Edits to an antibody Fv against the translation inhibitor RaiA

A phenylalanine near the C-terminus stands out among the many charged residues of this site on RaiA, a ribosome-associated translation inhibitor from a Gemmatimonadota bacterium. None of these antibodies has been made or assayed, and all structures and binding effects are predictions.

Target: MKVEIVARHCELDDALREKAESIVDRWPRYDSSASHARLAFDVQGSSHTVDAQVWRDRHEPVAAKGEGGDFRAALDEVDERIRRILRKDKQKRSKHQTEPADFPG

Starting Fv: VH: QVQLLESGAVLARPGTSVKISCKASGFNFTWWIMHWVKQRPGQGLEWIGGNDPEDGETMYDPKFQGRVTITADTSTSTVFMELSSLRSEDTAVYYCARSKQGGLAYWGQGTLVTVSS VL: DIQMTQSPSSLSASVGDRVTITCKASQDIENQLSWYQQKPEKAPKSLIYYAYYLEDGVPSRFSGSGSGTDYTLTISSLQPEDFATYYCLQYYGNPLTFGGGTKVEIK

The two are predicted to dock like this:
Amino acid sequence: MKVEIVARHCELDDALREKAESIVDRWPRYDSSASHARLAFDVQGSSHTVDAQVWRDRHEPVAAKGEGGDFRAALDEVDERIRRILRKDKQKRSKHQTEPADFPG
Amino acid sequence: QVQLLESGAVLARPGTSVKISCKASGFNFTWWIMHWVKQRPGQGLEWIGGNDPEDGETMYDPKFQGRVTITADTSTSTVFMELSSLRSEDTAVYYCARSKQGGLAYWGQGTLVTVSS
Amino acid sequence: DIQMTQSPSSLSASVGDRVTITCKASQDIENQLSWYQQKPEKAPKSLIYYAYYLEDGVPSRFSGSGSGTDYTLTISSLQPEDFATYYCLQYYGNPLTFGGGTKVEIK
Repeated sequence: MKVEIVARHCELDDALREKAESIVDRWPRYDSSASHARLAFDVQGSSHTVDAQVWRDRHEPVAAKGEGGDFRAALDEVDERIRRILRKDKQKRSKHQTEPADFPG
Repeated sequence: QVQLLESGAVLARPGTSVKISCKASGFNFTWWIMHWVKQRPGQGLEWIGGNDPEDGETMYDPKFQGRVTITADTSTSTVFMELSSLRSEDTAVYYCARSKQGGLAYWGQGTLVTVSS
Repeated sequence: DIQMTQSPSSLSASVGDRVTITCKASQDIENQLSWYQQKPEKAPKSLIYYAYYLEDGVPSRFSGSGSGTDYTLTISSLQPEDFATYYCLQYYGNPLTFGGGTKVEIK
């Protein structure tokens, strides 16, 4: 899955960027139609946020926000929320269609 | 720099087992899925299975079911493949590969396993 | 299992030619297809993921297209270094499956 990473009012070290990429790489396991994502990192005072948008083939984009005392916490929260949304939406679709394999990619 | 360094060539007898390794460097090992791919001499590529080192989840091609075990050691950043009950058709080069964006972006140099009767 | 039918199995072309290689999946794989280049006695090199995104450092003469079950790798102007075998891989479902390969020979 293609990922665009944007940093606002901050700079991302290599380790954080790698973690973000690895998280996004796993999202198609929950919905194989996921094609690309944009992660926007921002910090205001001590509040760190990550906004995620995920585009999907022939389906509405999904979005979620994570917040924490550092970017790793914010990123982990956005990952959990995106995984939940993707799983829930796929389950709704599968009641009307044959499902793809559970472990794509 | 991402590097995948595989163990050396192996000569084995039919009916025995072999365990080969792939040592990873240049990235956070537990964050990426690791795969094994087979290529017989002069033939195409065949996926064997994958392992997620973060939680130990594995998947195998059913063709290798019961004969292959993929494991990882996070303390050494190494993924392993053990193939048992070796046959002549198991003579091949075995590649490890790391996922990126669903595909297999990074590849080891390959390990030749020769099964001679 | 999802079958990947790759064609042709081999071809010969001249430097500067446009080369087209196809992969057909036995079901809709929703663009979850990657392309690889392999030279003799070398590991495969990733060229394209998600049917049409170029990997970093891959020359722009390589492009991918297609959707559903039918996918194409195009080399717009064949170069001497493009002499290799090319494979597609579907990663929509397990097991992951490769196409049979296309050997590109330069005349």

Numbering is sequential along each chain. Antibody residues are marked heavy or light, and all others belong to the target. Initially, heavy Trp31 and Trp32 lie against the helix bearing Glu18, heavy Asp52 pairs with Arg26 and Arg29, and both chains touch Phe103. Each mutant is compared with the baseline, the best design so far.

(1) Light Y53E is expected to be a stronger binder. The CDR-L2 tyrosine only rests against Lys2, whereas glutamate keeps that contact and adds a salt bridge, the likely source of the gain. Light Tyr52 also gains a hydrogen bond to Lys2, and heavy Gln101 to the Val3 backbone. The edit enters the baseline.

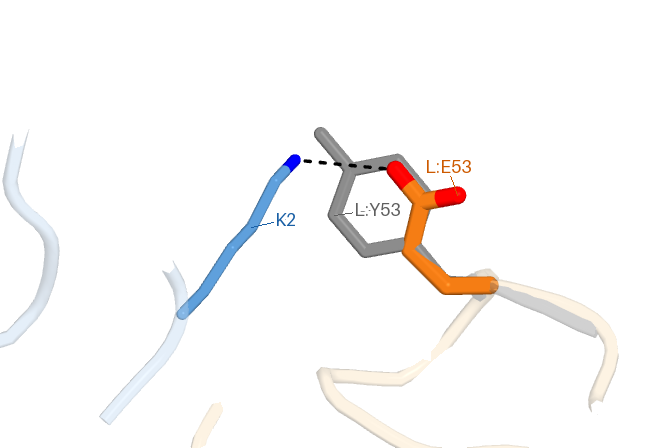
Light Y53E beside target Lys2, with the old binder laid onto the new pose (old side chain gray, new orange, target residues blue). The close-ups each come from a single predicted structure, whose polar contacts are dashed; a bond that most other predictions lack is treated as absent in the text.

(2) Heavy N51T + heavy E54R + light Y50G + light L96Y scores far below the baseline, with no reliably placed complex. Heavy Glu54 pairs with Arg26 and Arg83, which an arginine would plausibly repel. Glycine removes the ring that light Tyr50 holds against Lys2 and His36, while the other positions only graze the target's tail. No single cause is isolated.

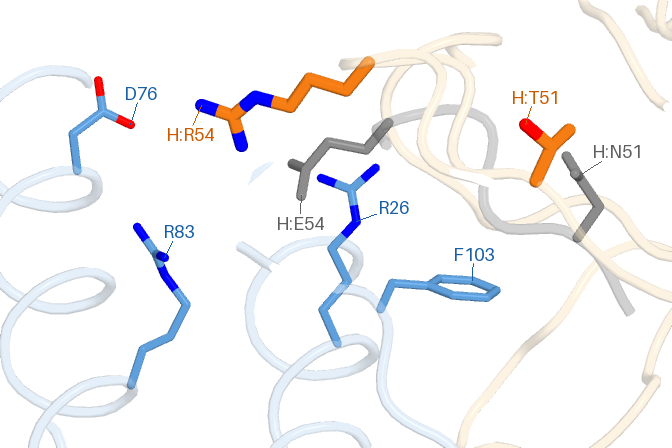
Heavy E54R and N51T with target Arg26, Arg83 and Phe103.

(3) For heavy Q101N + light E30N, the predicted effect is positive. The shorter CDR-H3 residue trades a hydrogen bond to Val3 for a backbone pairing with Met1 and stays bonded to Asp25. In CDR-L1, asparagine removes a negative charge beside Asp57 and hydrogen-bonds to Ser35. Either change could help, and both are kept.

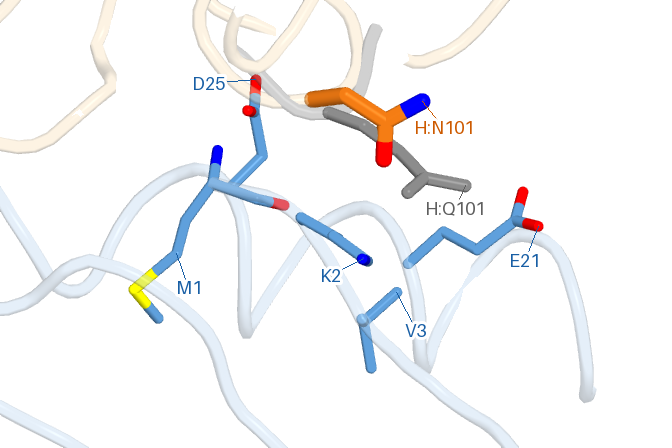
Heavy Q101N with target Met1, Lys2, Val3 and Asp25.

(4) Heavy G50R + heavy A105G + light Y50K is much less likely to bind, by the model, and yields no dependable pose. Arginine adds bulk where heavy Gly50 skims Phe103, and light Tyr50 gives up its ring against Lys2, Ser35 and His36. Heavy Ala105 has no lasting target contact. The edits' shares cannot be separated.

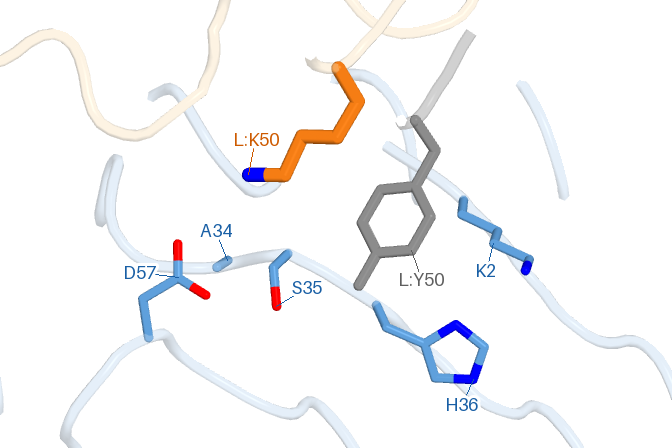
Light Y50K with target Lys2, Ser35 and His36.

(5) Heavy D52E + heavy N101F + heavy G102S + light Y52K is expected to be a far weaker binder, and its position is uncertain. Lengthening heavy Asp52 may disturb its salt bridges to Arg26 and Arg29. Larger side chains at heavy 101 and 102 may crowd the backbone bonds to Asp25, and lysine replaces light Tyr52, a hydrogen-bond partner of the positive Lys2.

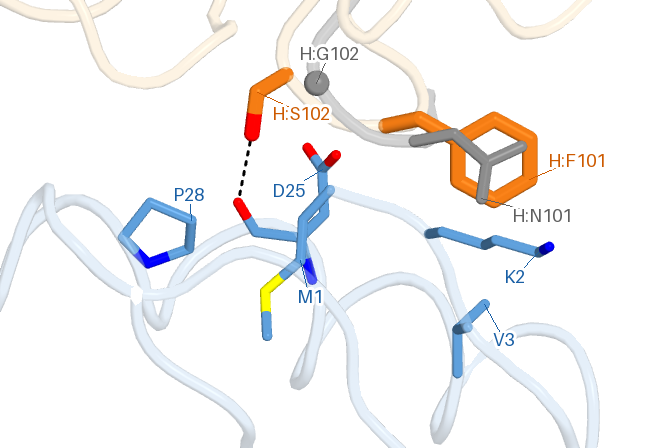
Heavy N101F and G102S with target Met1, Lys2 and Asp25.

(6) With light Y50K + light E53M, the predicted effect is strongly negative, and no credible complex emerges. Methionine cannot form the salt bridge that light Glu53 makes with Lys2, and light 50 loses its ring and turns positive beside that same lysine. Together these changes probably undo the hold on the target's N-terminus.

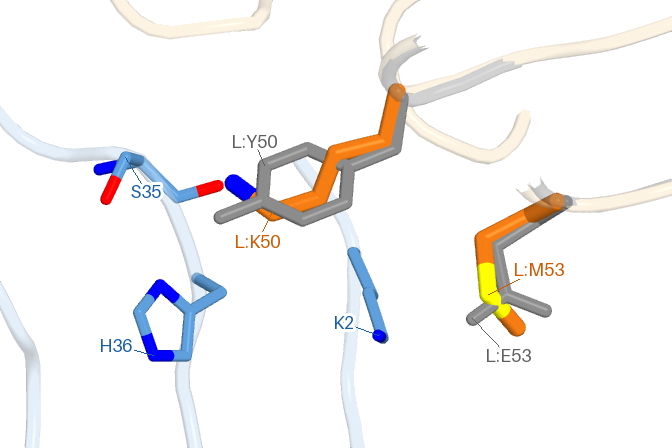
Light Y50K and E53M, laid onto the earlier design's pose, with target Lys2, Ser35 and His36.

(7) Heavy W31Y + heavy D55E + light N30E + light Q32S scores above the baseline. The pose shifts, so the restored light Glu30 now reaches Lys90 and Ser32, although it lies near the like-charged Asp31. Heavy Tyr31 adds contact with Ser22, heavy 55 loses its Arg29 salt bridge, and light 32 leaves Ser35. Heavy Glu54 switches its pairing from Arg26 and Arg83 to Lys19. The credit is unassignable, and all these edits carry forward.

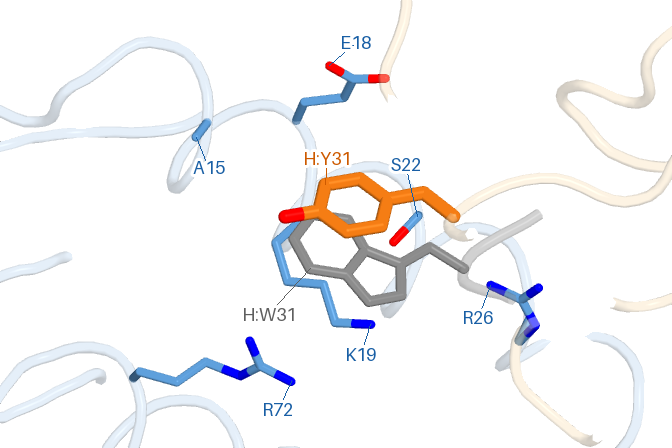
Heavy W31Y with target Glu18, Lys19, Ser22 and Arg26.

(8) Heavy E54Y + light E30T + light S32Y falls far below the baseline in predicted binding. Removing the glutamates costs the salt bridges to Lys19 and Lys90, and heavy Asn28 and light Asn31 lose hydrogen bonds to Glu18 and Asp57, respectively. Light Tyr32 touches Pro28 and bonds to the backbone of Ser32 and Ala34, apparently without making up the loss.

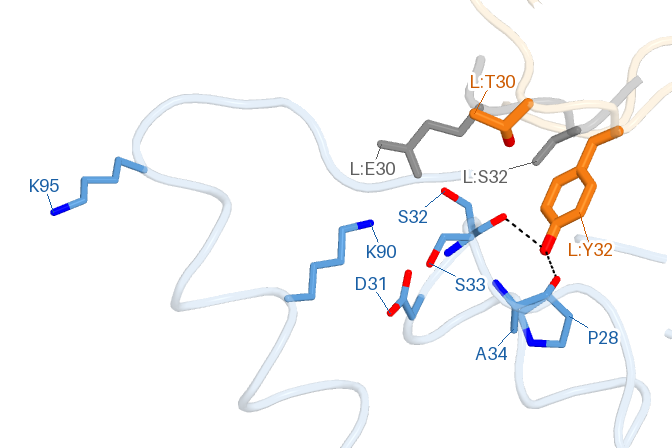
Light S32Y and E30T with target Pro28, Ser32, Ala34 and Lys90.

(9) Heavy Y31N + light Y92R scores about level with the baseline. Heavy Asn31 replaces ring packing with hydrogen bonds to Glu18 and Lys19, keeping the backbone bond to Arg26. In CDR-L3, arginine bonds to Ser32 and the Ala101 backbone but brings positive charge near Lys90. Gains and costs may cancel, and neither edit is kept.

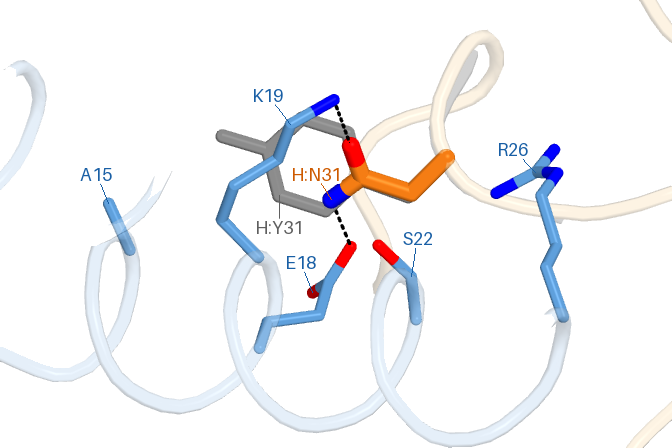
Heavy Y31N with target Glu18, Lys19, Ser22 and Arg26.

(10) For heavy F27V + heavy Y31W + light S32H + light Y50D, the predicted effect is neutral. Heavy 27 remains marginal, tryptophan reaches Ala15, and histidine bonds to the Ser32 backbone. Light Asp50 loses the tyrosine's bonds to Ser32, Ser33 and Asp57, and the Lys90 salt bridge disappears. New heavy-chain contacts with Arg26 and Phe103 may compensate. The baseline stands.

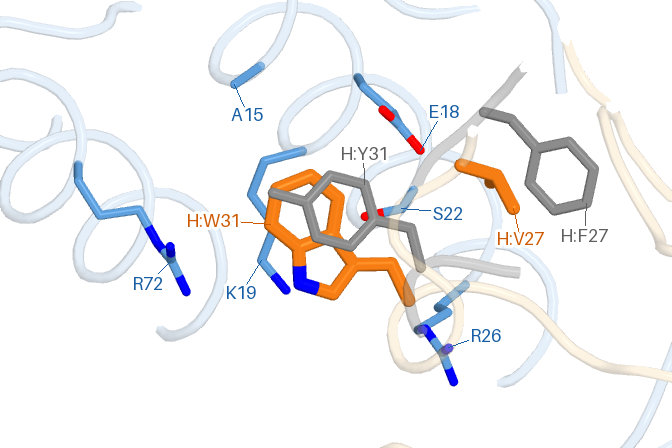
Heavy Y31W and F27V with target Ala15, Glu18, Lys19 and Arg26.

(11) Heavy Y31W alone is expected to bind about as well as the baseline. The larger ring exchanges Ser22 for Ala15 while retaining Glu18, Lys19 and the backbone bond to Arg26. This stretch of helix seems to accept either aromatic residue, and tyrosine stays.

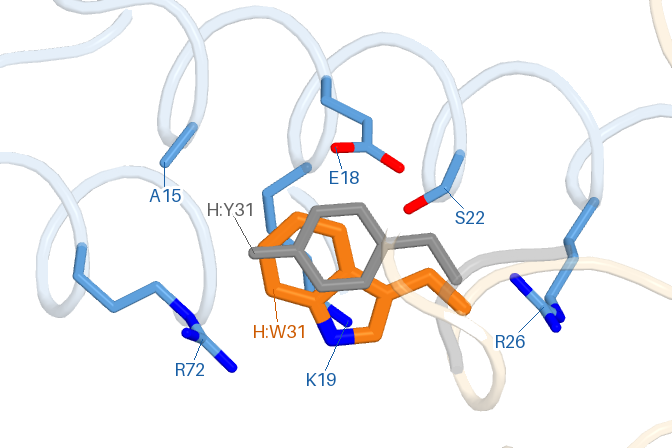
Heavy Y31W with target Ala15, Glu18, Lys19 and Ser22.

(12) Heavy E54L + light Y52D + light N94V is less likely to bind, by the model. Leucine still touches Arg26 but cannot pair with Lys19. Light Asp52 loses the tyrosine's hydrogen bond to Asp57, and valine swaps a bond to the Asp102 backbone for packing on Phe103. The Lys90 salt bridge also goes, and the added nonpolar contact seems a poor substitute.

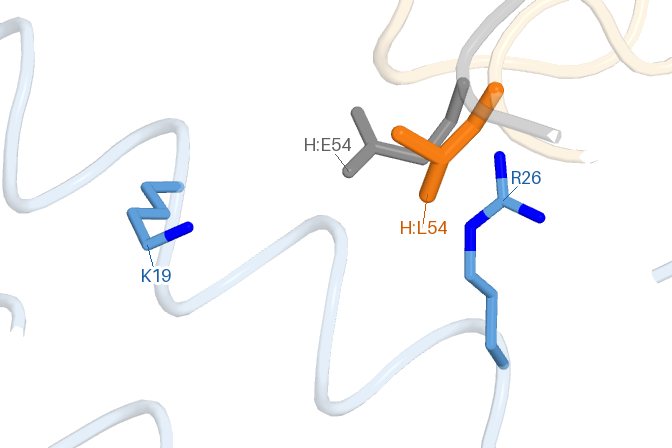
Heavy E54L with target Lys19 and Arg26.

(13) Heavy Y31W + heavy T58I + light Y50K is expected to be a stronger binder and becomes the baseline. Light Lys50 forms a salt bridge with Asp57 in place of the tyrosine's hydrogen bond, retaining contact with Ser32 and Ser35. It is the likeliest contributor, since Y31W alone is neutral and heavy 58 has no steady target contact. Mutants 4 and 6 carry this lysine too, but with different accompanying edits and before the pose shift, when the position faces Lys2 and His36.

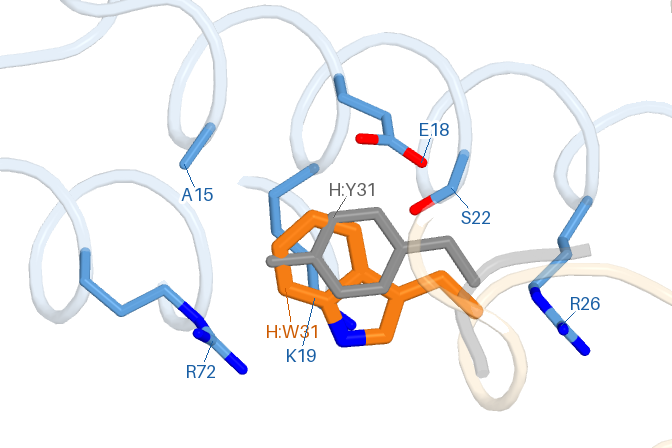
Heavy Y31W with target Ala15, Glu18, Lys19 and Arg26.

(14) Heavy K100S + light Y52K + light E53Q + light Y92D scores far below the baseline, and the pose moves. CDR-L2 loses both its hydrogen bond from light 52 to Asp57 and its salt bridge to Lys2. Light Asp92 pairs with Lys90 but gives up the bonds to Thr98 and Ala101. Heavy 100 is peripheral either way. The new ion pair appears insufficient to offset these losses.

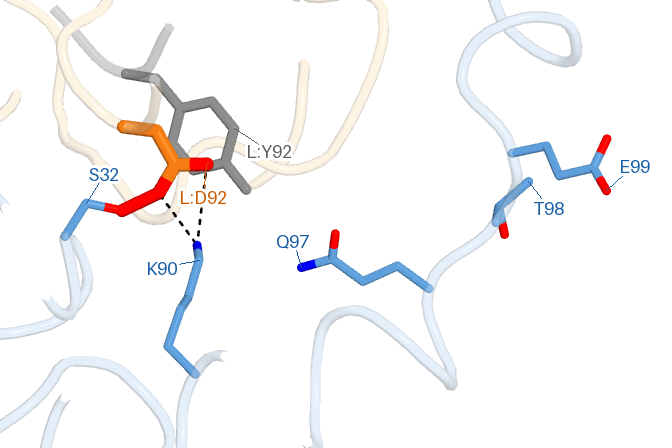
Light Y92D with target Ser32, Lys90 and Thr98.

(15) The predicted effect of light Q27E + light K50T + light Y92K + light N94L is negative. Threonine still touches Ser35 but, being short and neutral, loses the links to Asp57 and Ser32. Light Lys92 drops the bonds to Thr98 and Ala101, while light 27 and 94 lose their faint contacts with the tail. Light Asp28 gains a salt bridge to Arg58, seemingly too little in return.

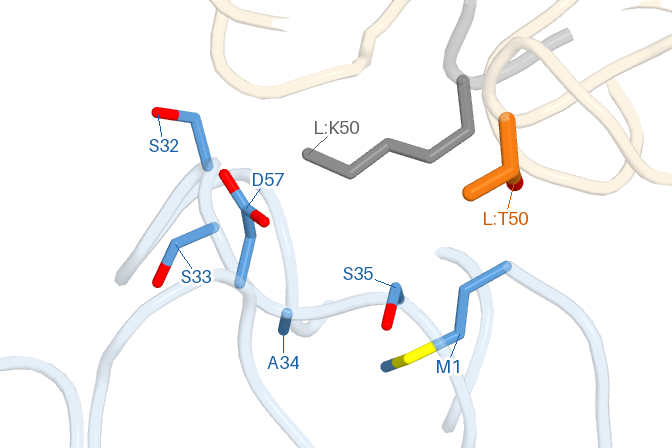
Light K50T with target Ser32, Ser35 and Asp57.

(16) Heavy E55D + light K50Y + light N94Y + light L96W is expected to be a weaker binder. The shorter heavy Asp55 loses Arg83, and heavy Glu54 turns from Lys19 to pair with Arg26 and Arg83. Light Tyr50 bonds to the Ser33 backbone but forfeits the Asp57 salt bridge, a plausible cost. The larger CDR-L3 rings find no steady target contact.

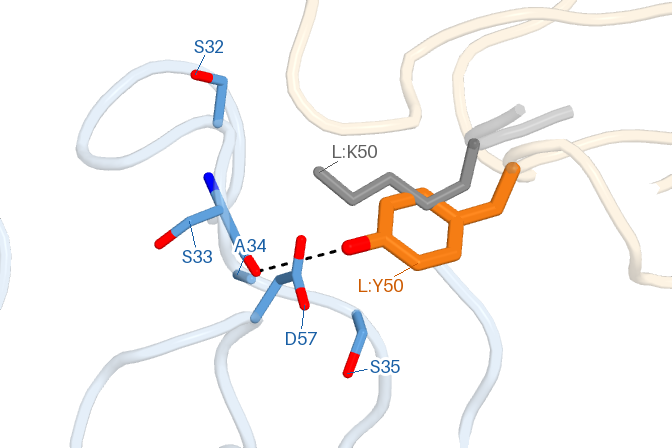
Light K50Y with target Ser33, Ser35 and Asp57.

(17) Heavy W31K + light E30L + light Y92G is far less likely to bind, by the model, which finds no trustworthy pose. Lysine replaces the ring on the helix with a positive charge near Lys19 and Arg26. Leucine cannot pair with Lys90, and glycine removes the side chain that rests on Ser32. Any of these could contribute.

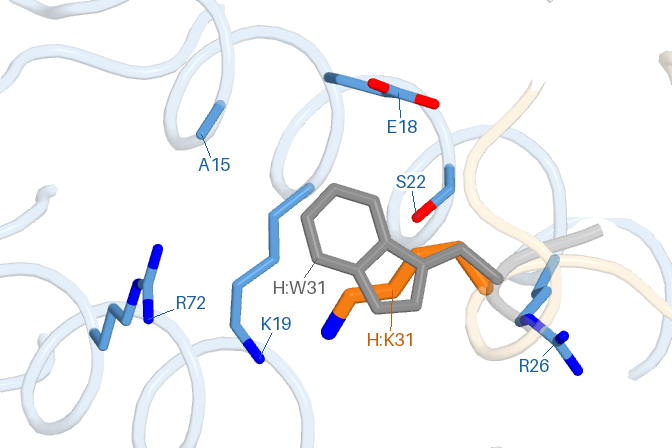
Heavy W31K with target Ala15, Glu18, Lys19 and Arg26.

Mutant 13 is the best design overall, scoring far above the start with a confidently modelled interface. It differs from the start by heavy D55E + heavy T58I + heavy Q101N + light Q32S + light Y50K + light Y53E.

Final Fv: VH: QVQLLESGAVLARPGTSVKISCKASGFNFTWWIMHWVKQRPGQGLEWIGGNDPEEGEIMYDPKFQGRVTITADTSTSTVFMELSSLRSEDTAVYYCARSKNGGLAYWGQGTLVTVSS VL: DIQMTQSPSSLSASVGDRVTITCKASQDIENSLSWYQQKPEKAPKSLIYKAYELEDGVPSRFSGSGSGTDYTLTISSLQPEDFATYYCLQYYGNPLTFGGGTKVEIK

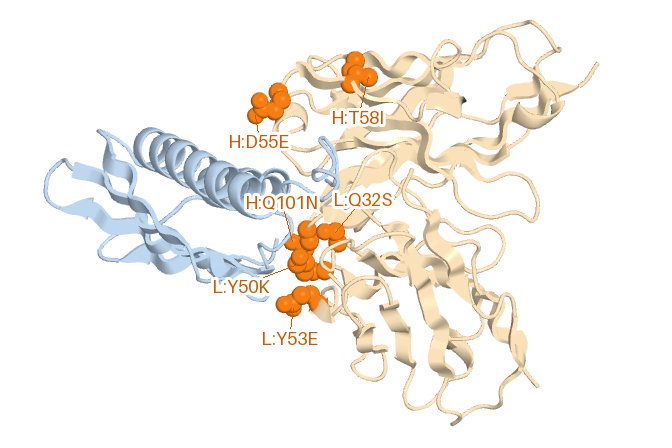
The final complex, with the target pale blue, the binder pale orange and side chains that differ from the start as orange spheres.

The predictions favor charges matched to each part of this target. Heavy Asp52, Glu54 and Glu55 meet the basic patch of Lys19, Arg26, Arg29 and Arg83, while light Glu53 meets Lys2 and light Glu30 meets Lys90. Only the gain at light 53 is shown by a lone edit. In the final pose, Asp57 suits a lysine at light 50, supported by hydrogen bonds from light Asn31 and Tyr52.

Heavy Asn28, Trp31 and Trp32 cover the helix around Glu18, with tyrosine or asparagine also tolerated at heavy 31. Heavy Asn101 holds Met1 and Asp25, heavy Ile33 and Met59 rest on Phe103, and light Tyr92 links Ser32 to the tail. The predictions disfavor combinations that strip the acids from heavy 54 or light 53, put positive charge against the basic patch, or add bulk at light 94 and 96.